The target is a GxxExxY protein from an unclassified Prasinovirus.

Target sequence: MADLVRDVTQAVWTALGPGYSESVYHNAMEVALRKRGVPYETERIIPVTYDGHNVGNVRADIIIDNKIVIEIKSVSRMTEQFRIQIQKYMELTGCKEGYLVNFPTTDSVVHVEYIN

Starting minibinder: NNLENVNEGSSLEDVLAYAKEELIRIVSDPSMPPEEKLRILRRILRILRALRERSDEIDKGLIDYYIDVVEFFIDKVEKGRFVAGNYKYQVAQL

The two are predicted to dock like this:
Amino acid sequence: MADLVRDVTQAVWTALGPGYSESVYHNAMEVALRKRGVPYETERIIPVTYDGHNVGNVRADIIIDNKIVIEIKSVSRMTEQFRIQIQKYMELTGCKEGYLVNFPTTDSVVHVEYIN
Amino acid sequence: NNLENVNEGSSLEDVLAYAKEELIRIVSDPSMPPEEKLRILRRILRILRALRERSDEIDKGLIDYYIDVVEFFIDKVEKGRFVAGNYKYQVAQL
Repeated sequence: MADLVRDVTQAVWTALGPGYSESVYHNAMEVALRKRGVPYETERIIPVTYDGHNVGNVRADIIIDNKIVIEIKSVSRMTEQFRIQIQKYMELTGCKEGYLVNFPTTDSVVHVEYIN
Repeated sequence: NNLENVNEGSSLEDVLAYAKEELIRIVSDPSMPPEEKLRILRRILRILRALRERSDEIDKGLIDYYIDVVEFFIDKVEKGRFVAGNYKYQVAQL
């Protein structure tokens, strides 16, 4: 699984490079997954409950096999808040693995961080 | 069965069960034509919106979750990006 996420991320970065919005990289990752025959969900809507009441919804970027959450960023600097977010999504979905992916804002190296 | 008679005036429990049952059908049948998916989804959305209008604030939160899912599916079908097998867990979560 880690090799798949790294390969998809690198393929997208090699083809597109910097300068696009996060949504462009998100859509390109979906294309790369489809071309590899990998089933995936996009933008899974997850209810947040408090005391039995729905208080809002959040959306996970990509989920594979109901086991892996992929969160996509396009920022110059990764923050601890992004790690907290994906960990929360893993808790809410029951996904046991996470990959925090960053497409840099300048010509640099893509980042793929495994979250457990 | 009683879920086939669900309409704009039906109870919260019946509407949500109807919505889930129809959504399961849509994500389980890859051969269903896009126009049929849209007809079903739009009927569900109409019924959910009617229920929402007459519901208290607590129930509106739950209904809005169902509406978000239905609107997302409508958007994907309209754009030609709906792949039935990809959303089975989204529906199971309801």

Every structure here, and every gain, loss or tie, is a computational estimate, not a measurement.

## Design 1

Binder G85, in helix 4, has no steady target contact. Does predicted binding go down after G85E?

Result: No, it stays about level. E85 makes no steady contact either, which probably explains the tolerance. The starting design remains the parent.

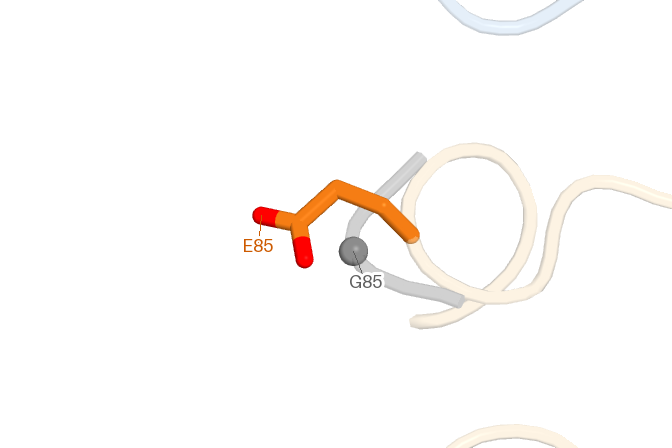
G85E, with no target residue near enough to draw; close-ups show old side chains gray, new ones orange and target residues blue. Each close-up shows one of several predicted models, with close polar atoms joined by dashes; some don't hold up in repeat predictions, and the text doesn't count them.

## Design 2

G61, in helix 3, grazes target N54. Is G61N bad news for predicted binding?

Result: No, it is roughly neutral. N61 packs against N54 and hydrogen-bonds to its backbone, but binder F72 loses contact with target I45, perhaps offsetting the gain. The parent stands.

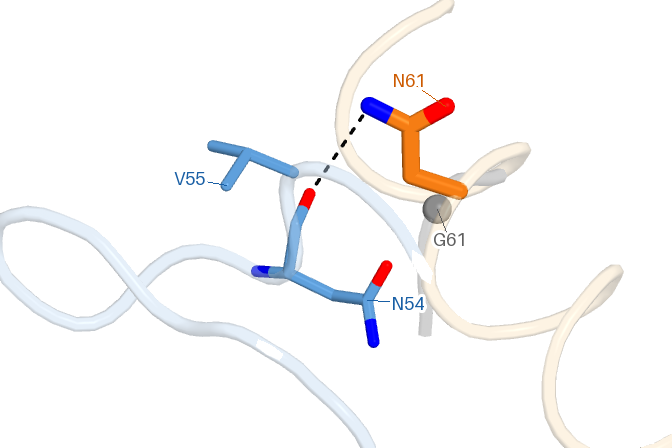
G61N beside target N54 and V55.

## Design 3

Binder Y65, in helix 3, rests on target I45, P47 and N57. In helix 4, Y89 touches target E41 and N66, while Q93 touches P47 and hydrogen-bonds to the I45 backbone. Is modelled binding diminished in G61N/Y65Q/Y89K/Q93D?

Result: Yes, greatly, and no reliable bound arrangement emerges. G61N is tolerated alone, so suspicion falls on the others, which remove two aromatic rings and add charges.

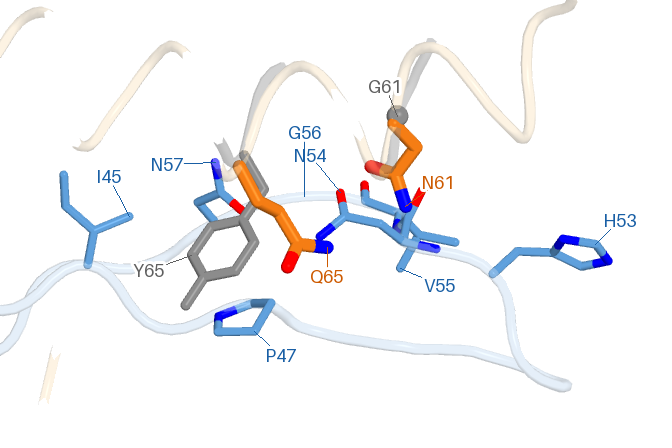
Y65Q and G61N laid onto the parent's pose, near target I45, P47, N54 and N57.

## Design 4

Does Y65F, which removes the hydroxyl from the ring lying on target I45, P47 and N57, make the binder stick better in the model?

Result: No, it stays roughly where it was. F65 keeps the same partners, suggesting that the hydroxyl is dispensable. The parent keeps Y65.

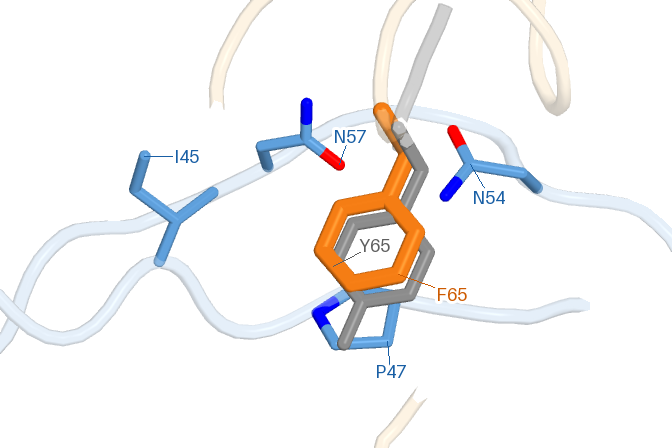
Y65F against target I45, P47 and N57.

## Design 5

D68, in helix 3, touches target I45 and hydrogen-bonds to N57. Can D68E be regarded as beneficial for predicted engagement?

Result: Yes, and it becomes the parent. E68 keeps both interactions, packs against N57 and forms a salt bridge with target R59. The extra methylene probably brings its negative charge within reach of the arginine.

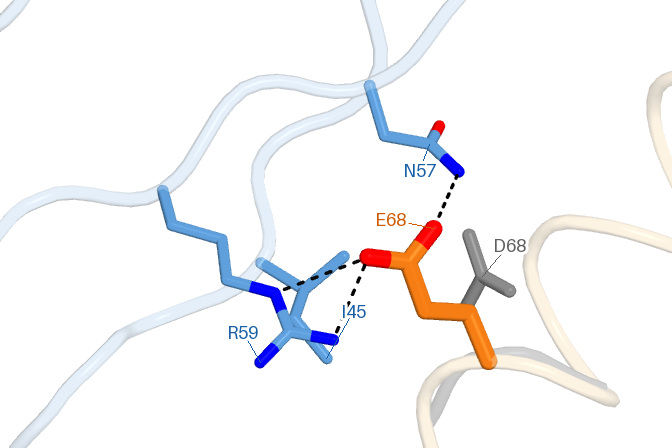
D68E with target I45, N57 and R59.

## Design 6

Binder Y65 covers target I45 and P47, loop residue R81 brushes N27, Q90 hydrogen-bonds to the I45 backbone, and Q93 skims R44 through P47. Does computed binding fall after Y65D/R81H/Q90W/Q93W?

Result: Yes, steeply, leaving no trustworthy pose. A charge facing hydrophobic residues and bulky tryptophans against the target strand are plausible causes, though none is tested alone.

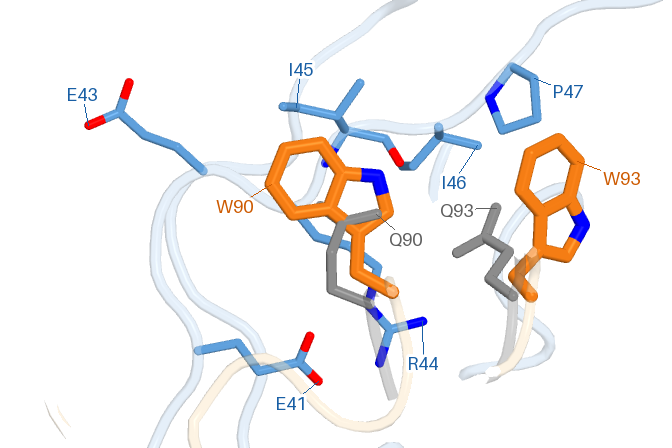
Q90W and Q93W laid onto the parent's pose, near target R44, I45 and P47.

## Design 7

F72, in helix 3, lies against target E43 and I45, while loop residue V83 has no steady partner. Is F72L/V83I bad news in the model?

Result: No, predicted binding rises, and both changes carry forward. L72 keeps the same partners and I83 reaches target R34. Binder E68 now packs on R59, K76 hydrogen-bonds to T42, and R81 pairs with E30. The surfaces may fit more closely, but the credit cannot be divided.

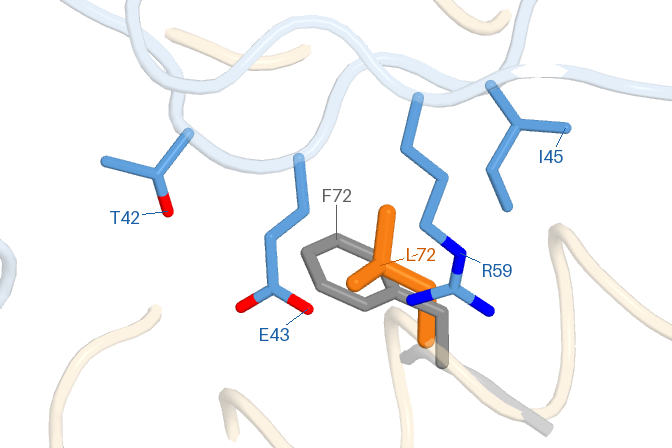
F72L among target T42, E43, I45 and R59.

## Design 8

K76, in helix 3, hydrogen-bonds to target T42 and forms a salt bridge with E43. Is predicted binding diminished in K76R?

Result: Yes. R76 pairs with target E30 instead, close to the positive R34, and binder R81 loses its own bridge to E30. The charge is conserved but seems less well placed, so K76 stays.

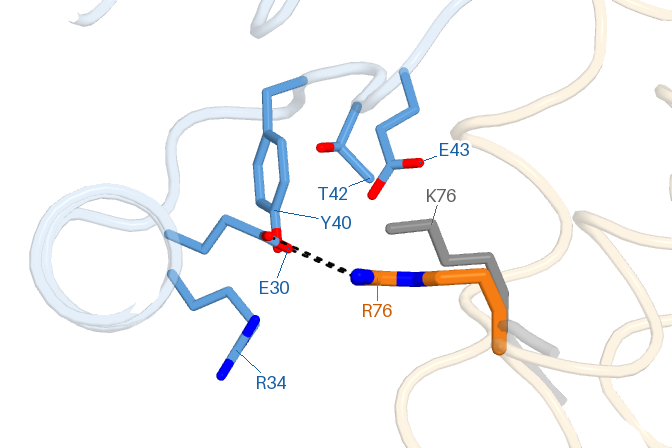
K76R near target E30, R34, T42 and E43.

## Design 9

Binder L72 touches target E43 and I45. N86, in helix 4, rests on P39 and Y40 and hydrogen-bonds to the Y40 backbone. Should L72H/N86H make the binder stick better?

Result: No, predicted binding worsens. H86 preserves the old contacts, while H72 keeps I45, leaves E43 and bonds to the T42 backbone. Binder K76, R81 and Y87 also lose interactions. A polar ring may suit position 72 poorly, though neither change is isolated.

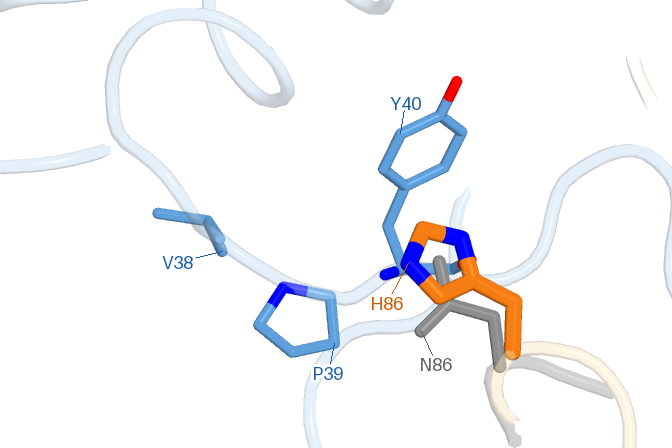
N86H beside target V38, P39 and Y40.

## Design 10

Binder R81 hydrogen-bonds to target N27 and pairs with E30, although it sits near the like-charged R34. Is R81N beneficial for modelled engagement?

Result: No, it is detrimental. N81 has no steady contact, and binder K76, Y87 and Q93 lose interactions too. Asparagine is probably too short to reach the target helix.

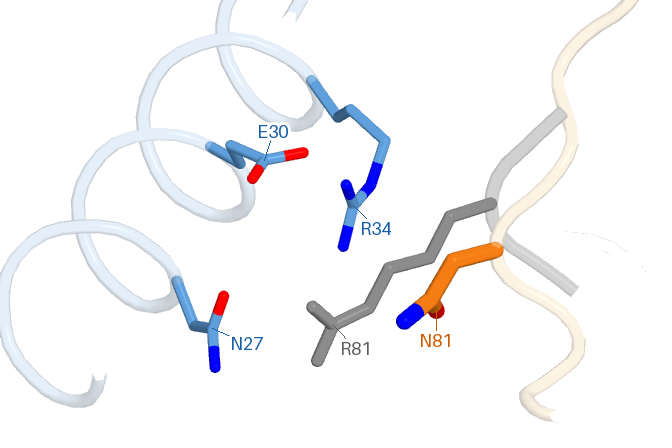
R81N facing target N27, E30 and R34.

## Design 11

Binder I58, in helix 3, touches target H53, G61 grazes N54, K76 engages T42 and E43, and Y87, in helix 4, rests on E41. Does predicted binding drop after I58L/G61N/K76Y/Y87P?

Result: Yes. N61 bonds to the N54 backbone and Y76 to that of T42, but the E43 salt bridge disappears. L58 only brushes H53, and P87 has no steady partner. Proline may disturb helix 4, since neighbouring N86 lets go of target Y40.

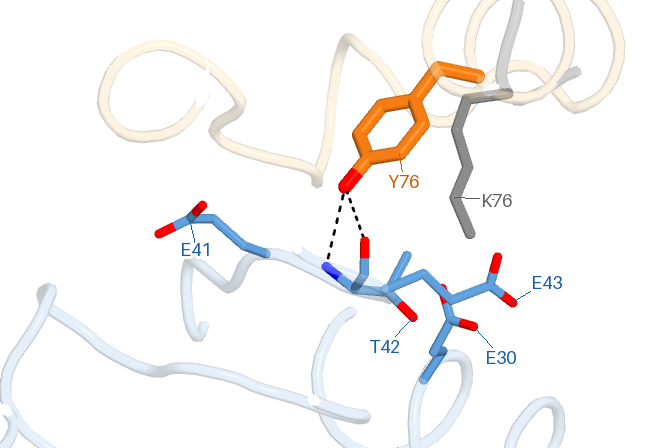
K76Y near target E30, T42 and E43.

## Design 12

Binder E68, V69 and L72 all touch target I45, E68 also holds N57 and R59, and I58 meets H53. Is I58F/E68L/V69Y/L72H bad news for computed binding?

Result: Yes, it suffers badly, and no dependable pose is found. Leucine cannot form the R59 salt bridge, and tyrosine may crowd I45, but individual effects are unresolved.

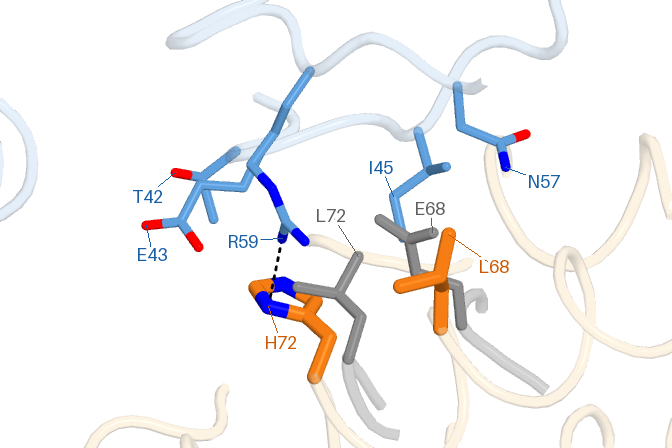
E68L and L72H near target E43, I45, N57 and R59.

## Design 13

Binder N86 touches target P39 and Y40 and bonds to the Y40 backbone. Is modelled binding diminished in N86E?

Result: Yes. E86 retains only the packing on Y40, while binder K76 loses its bond to T42 and Y87 leaves E41. Glutamate cannot donate a side-chain hydrogen bond as asparagine and histidine can, and target E41 may repel it.

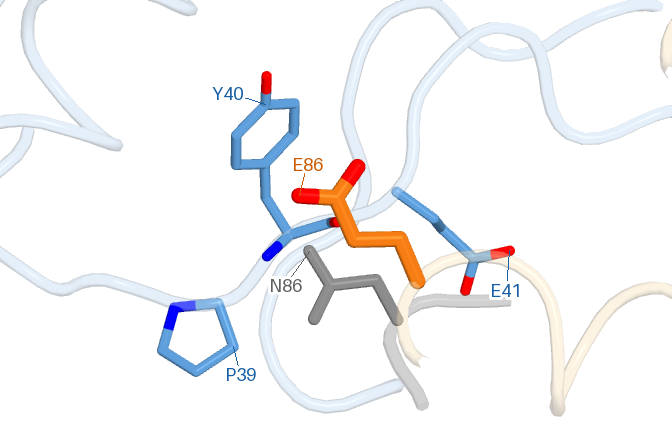
N86E beside target P39, Y40 and E41.

## Design 14

Binder Y87 rests on target E41. Is Y87F expected to make the binder stick better?

Result: Yes, and it becomes the parent. F87 moves onto target T42, binder Y89 picks up E41, and N86 bonds to Y40 itself instead of its backbone. The less polar ring may settle better, apparently outweighing the loss of K76's bond to T42 and R81's bridge to E30.

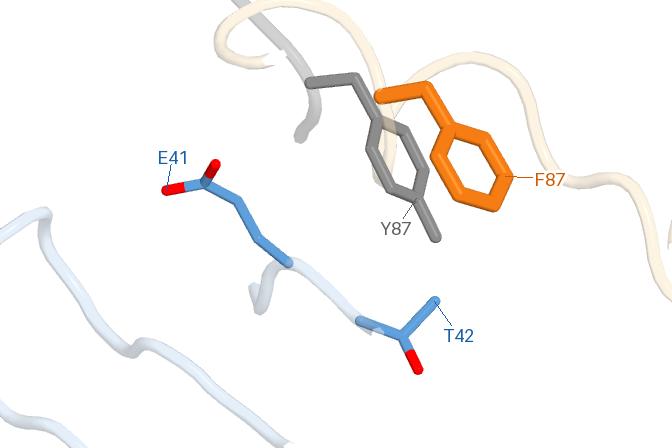
Y87F with target E41 and T42.

## Design 15

Binder D56, in a loop, and A84, in helix 4, lack steady contacts. I58 touches target H53, and G85 brushes Y40. Can D56A/I58H/A84P/G85E be considered beneficial for predicted engagement?

Result: Yes, and the whole set joins the parent. The contacts do not explain the gain: A56 and P84 have no steady partners, and H58 and E85 only graze the target.

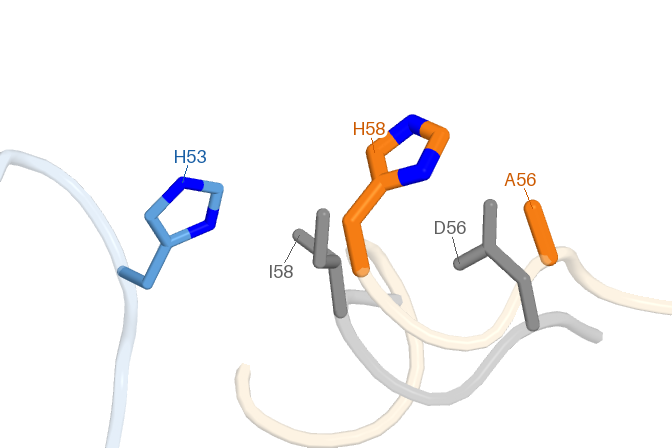
I58H and D56A, with target H53.

## Design 16

Binder E68 contacts target I45, N57 and R59, and K76 pairs with E43. Does computed binding go down after E68I/K76W?

Result: Yes, sharply. I68 packs against I45 and N57, and W76 lies on T42 and hydrogen-bonds to E43, but both salt bridges vanish. Binder R81, I83 and N86 also lose interactions. Added hydrophobic bulk seems a poor substitute for matched charges.

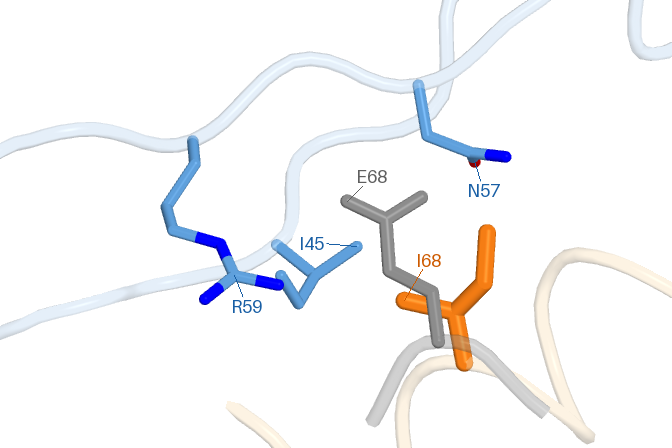
E68I against target I45, N57 and R59.

## What the predictions favor

Design 15 is the best overall, with predicted binding far above the start and a confidently modelled interface. It carries D56A/I58H/D68E/F72L/V83I/A84P/G85E/Y87F.

Final sequence: NNLENVNEGSSLEDVLAYAKEELIRIVSDPSMPPEEKLRILRRILRILRALRERSAEHDKGLIDYYIEVVELFIDKVEKGRFIPENFKYQVAQL

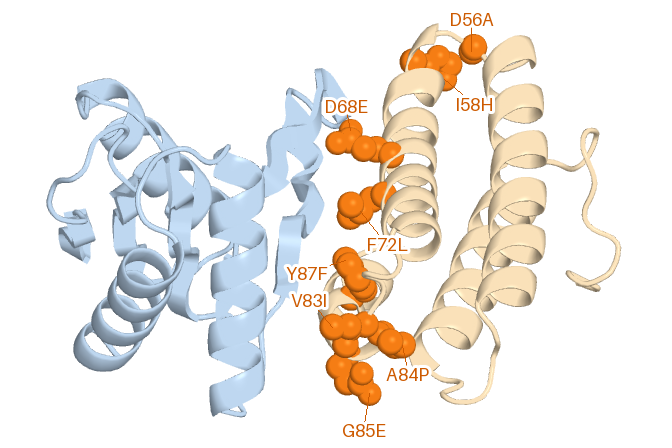
The final complex, target pale blue and binder pale orange, with changed side chains as orange spheres.

The predictions favor a hydrophobic cover over target I45: an aromatic ring at binder position 65, tyrosine or phenylalanine, with compact V69 and L72 alongside. Matched charges flank it, with E68 reaching target R59 and K76 pairing with E43.

Along helix 4, they favor a hydrogen-bond donor at 86 for target Y40, phenylalanine at 87 for T42, Y89 against E41, and Q90 bonding to the I45 backbone. In the loop, the long R81 reaches target N27 and I83 meets R34.

Changes to avoid include arginine at 76, asparagine at 81 and glutamate at 86, each predicted to weaken binding alone. Polar replacements at 65 or 72, hydrophobic ones at 68, aromatic ones at 76 and proline at 87 also look unfavorable, though that evidence comes only from combined changes.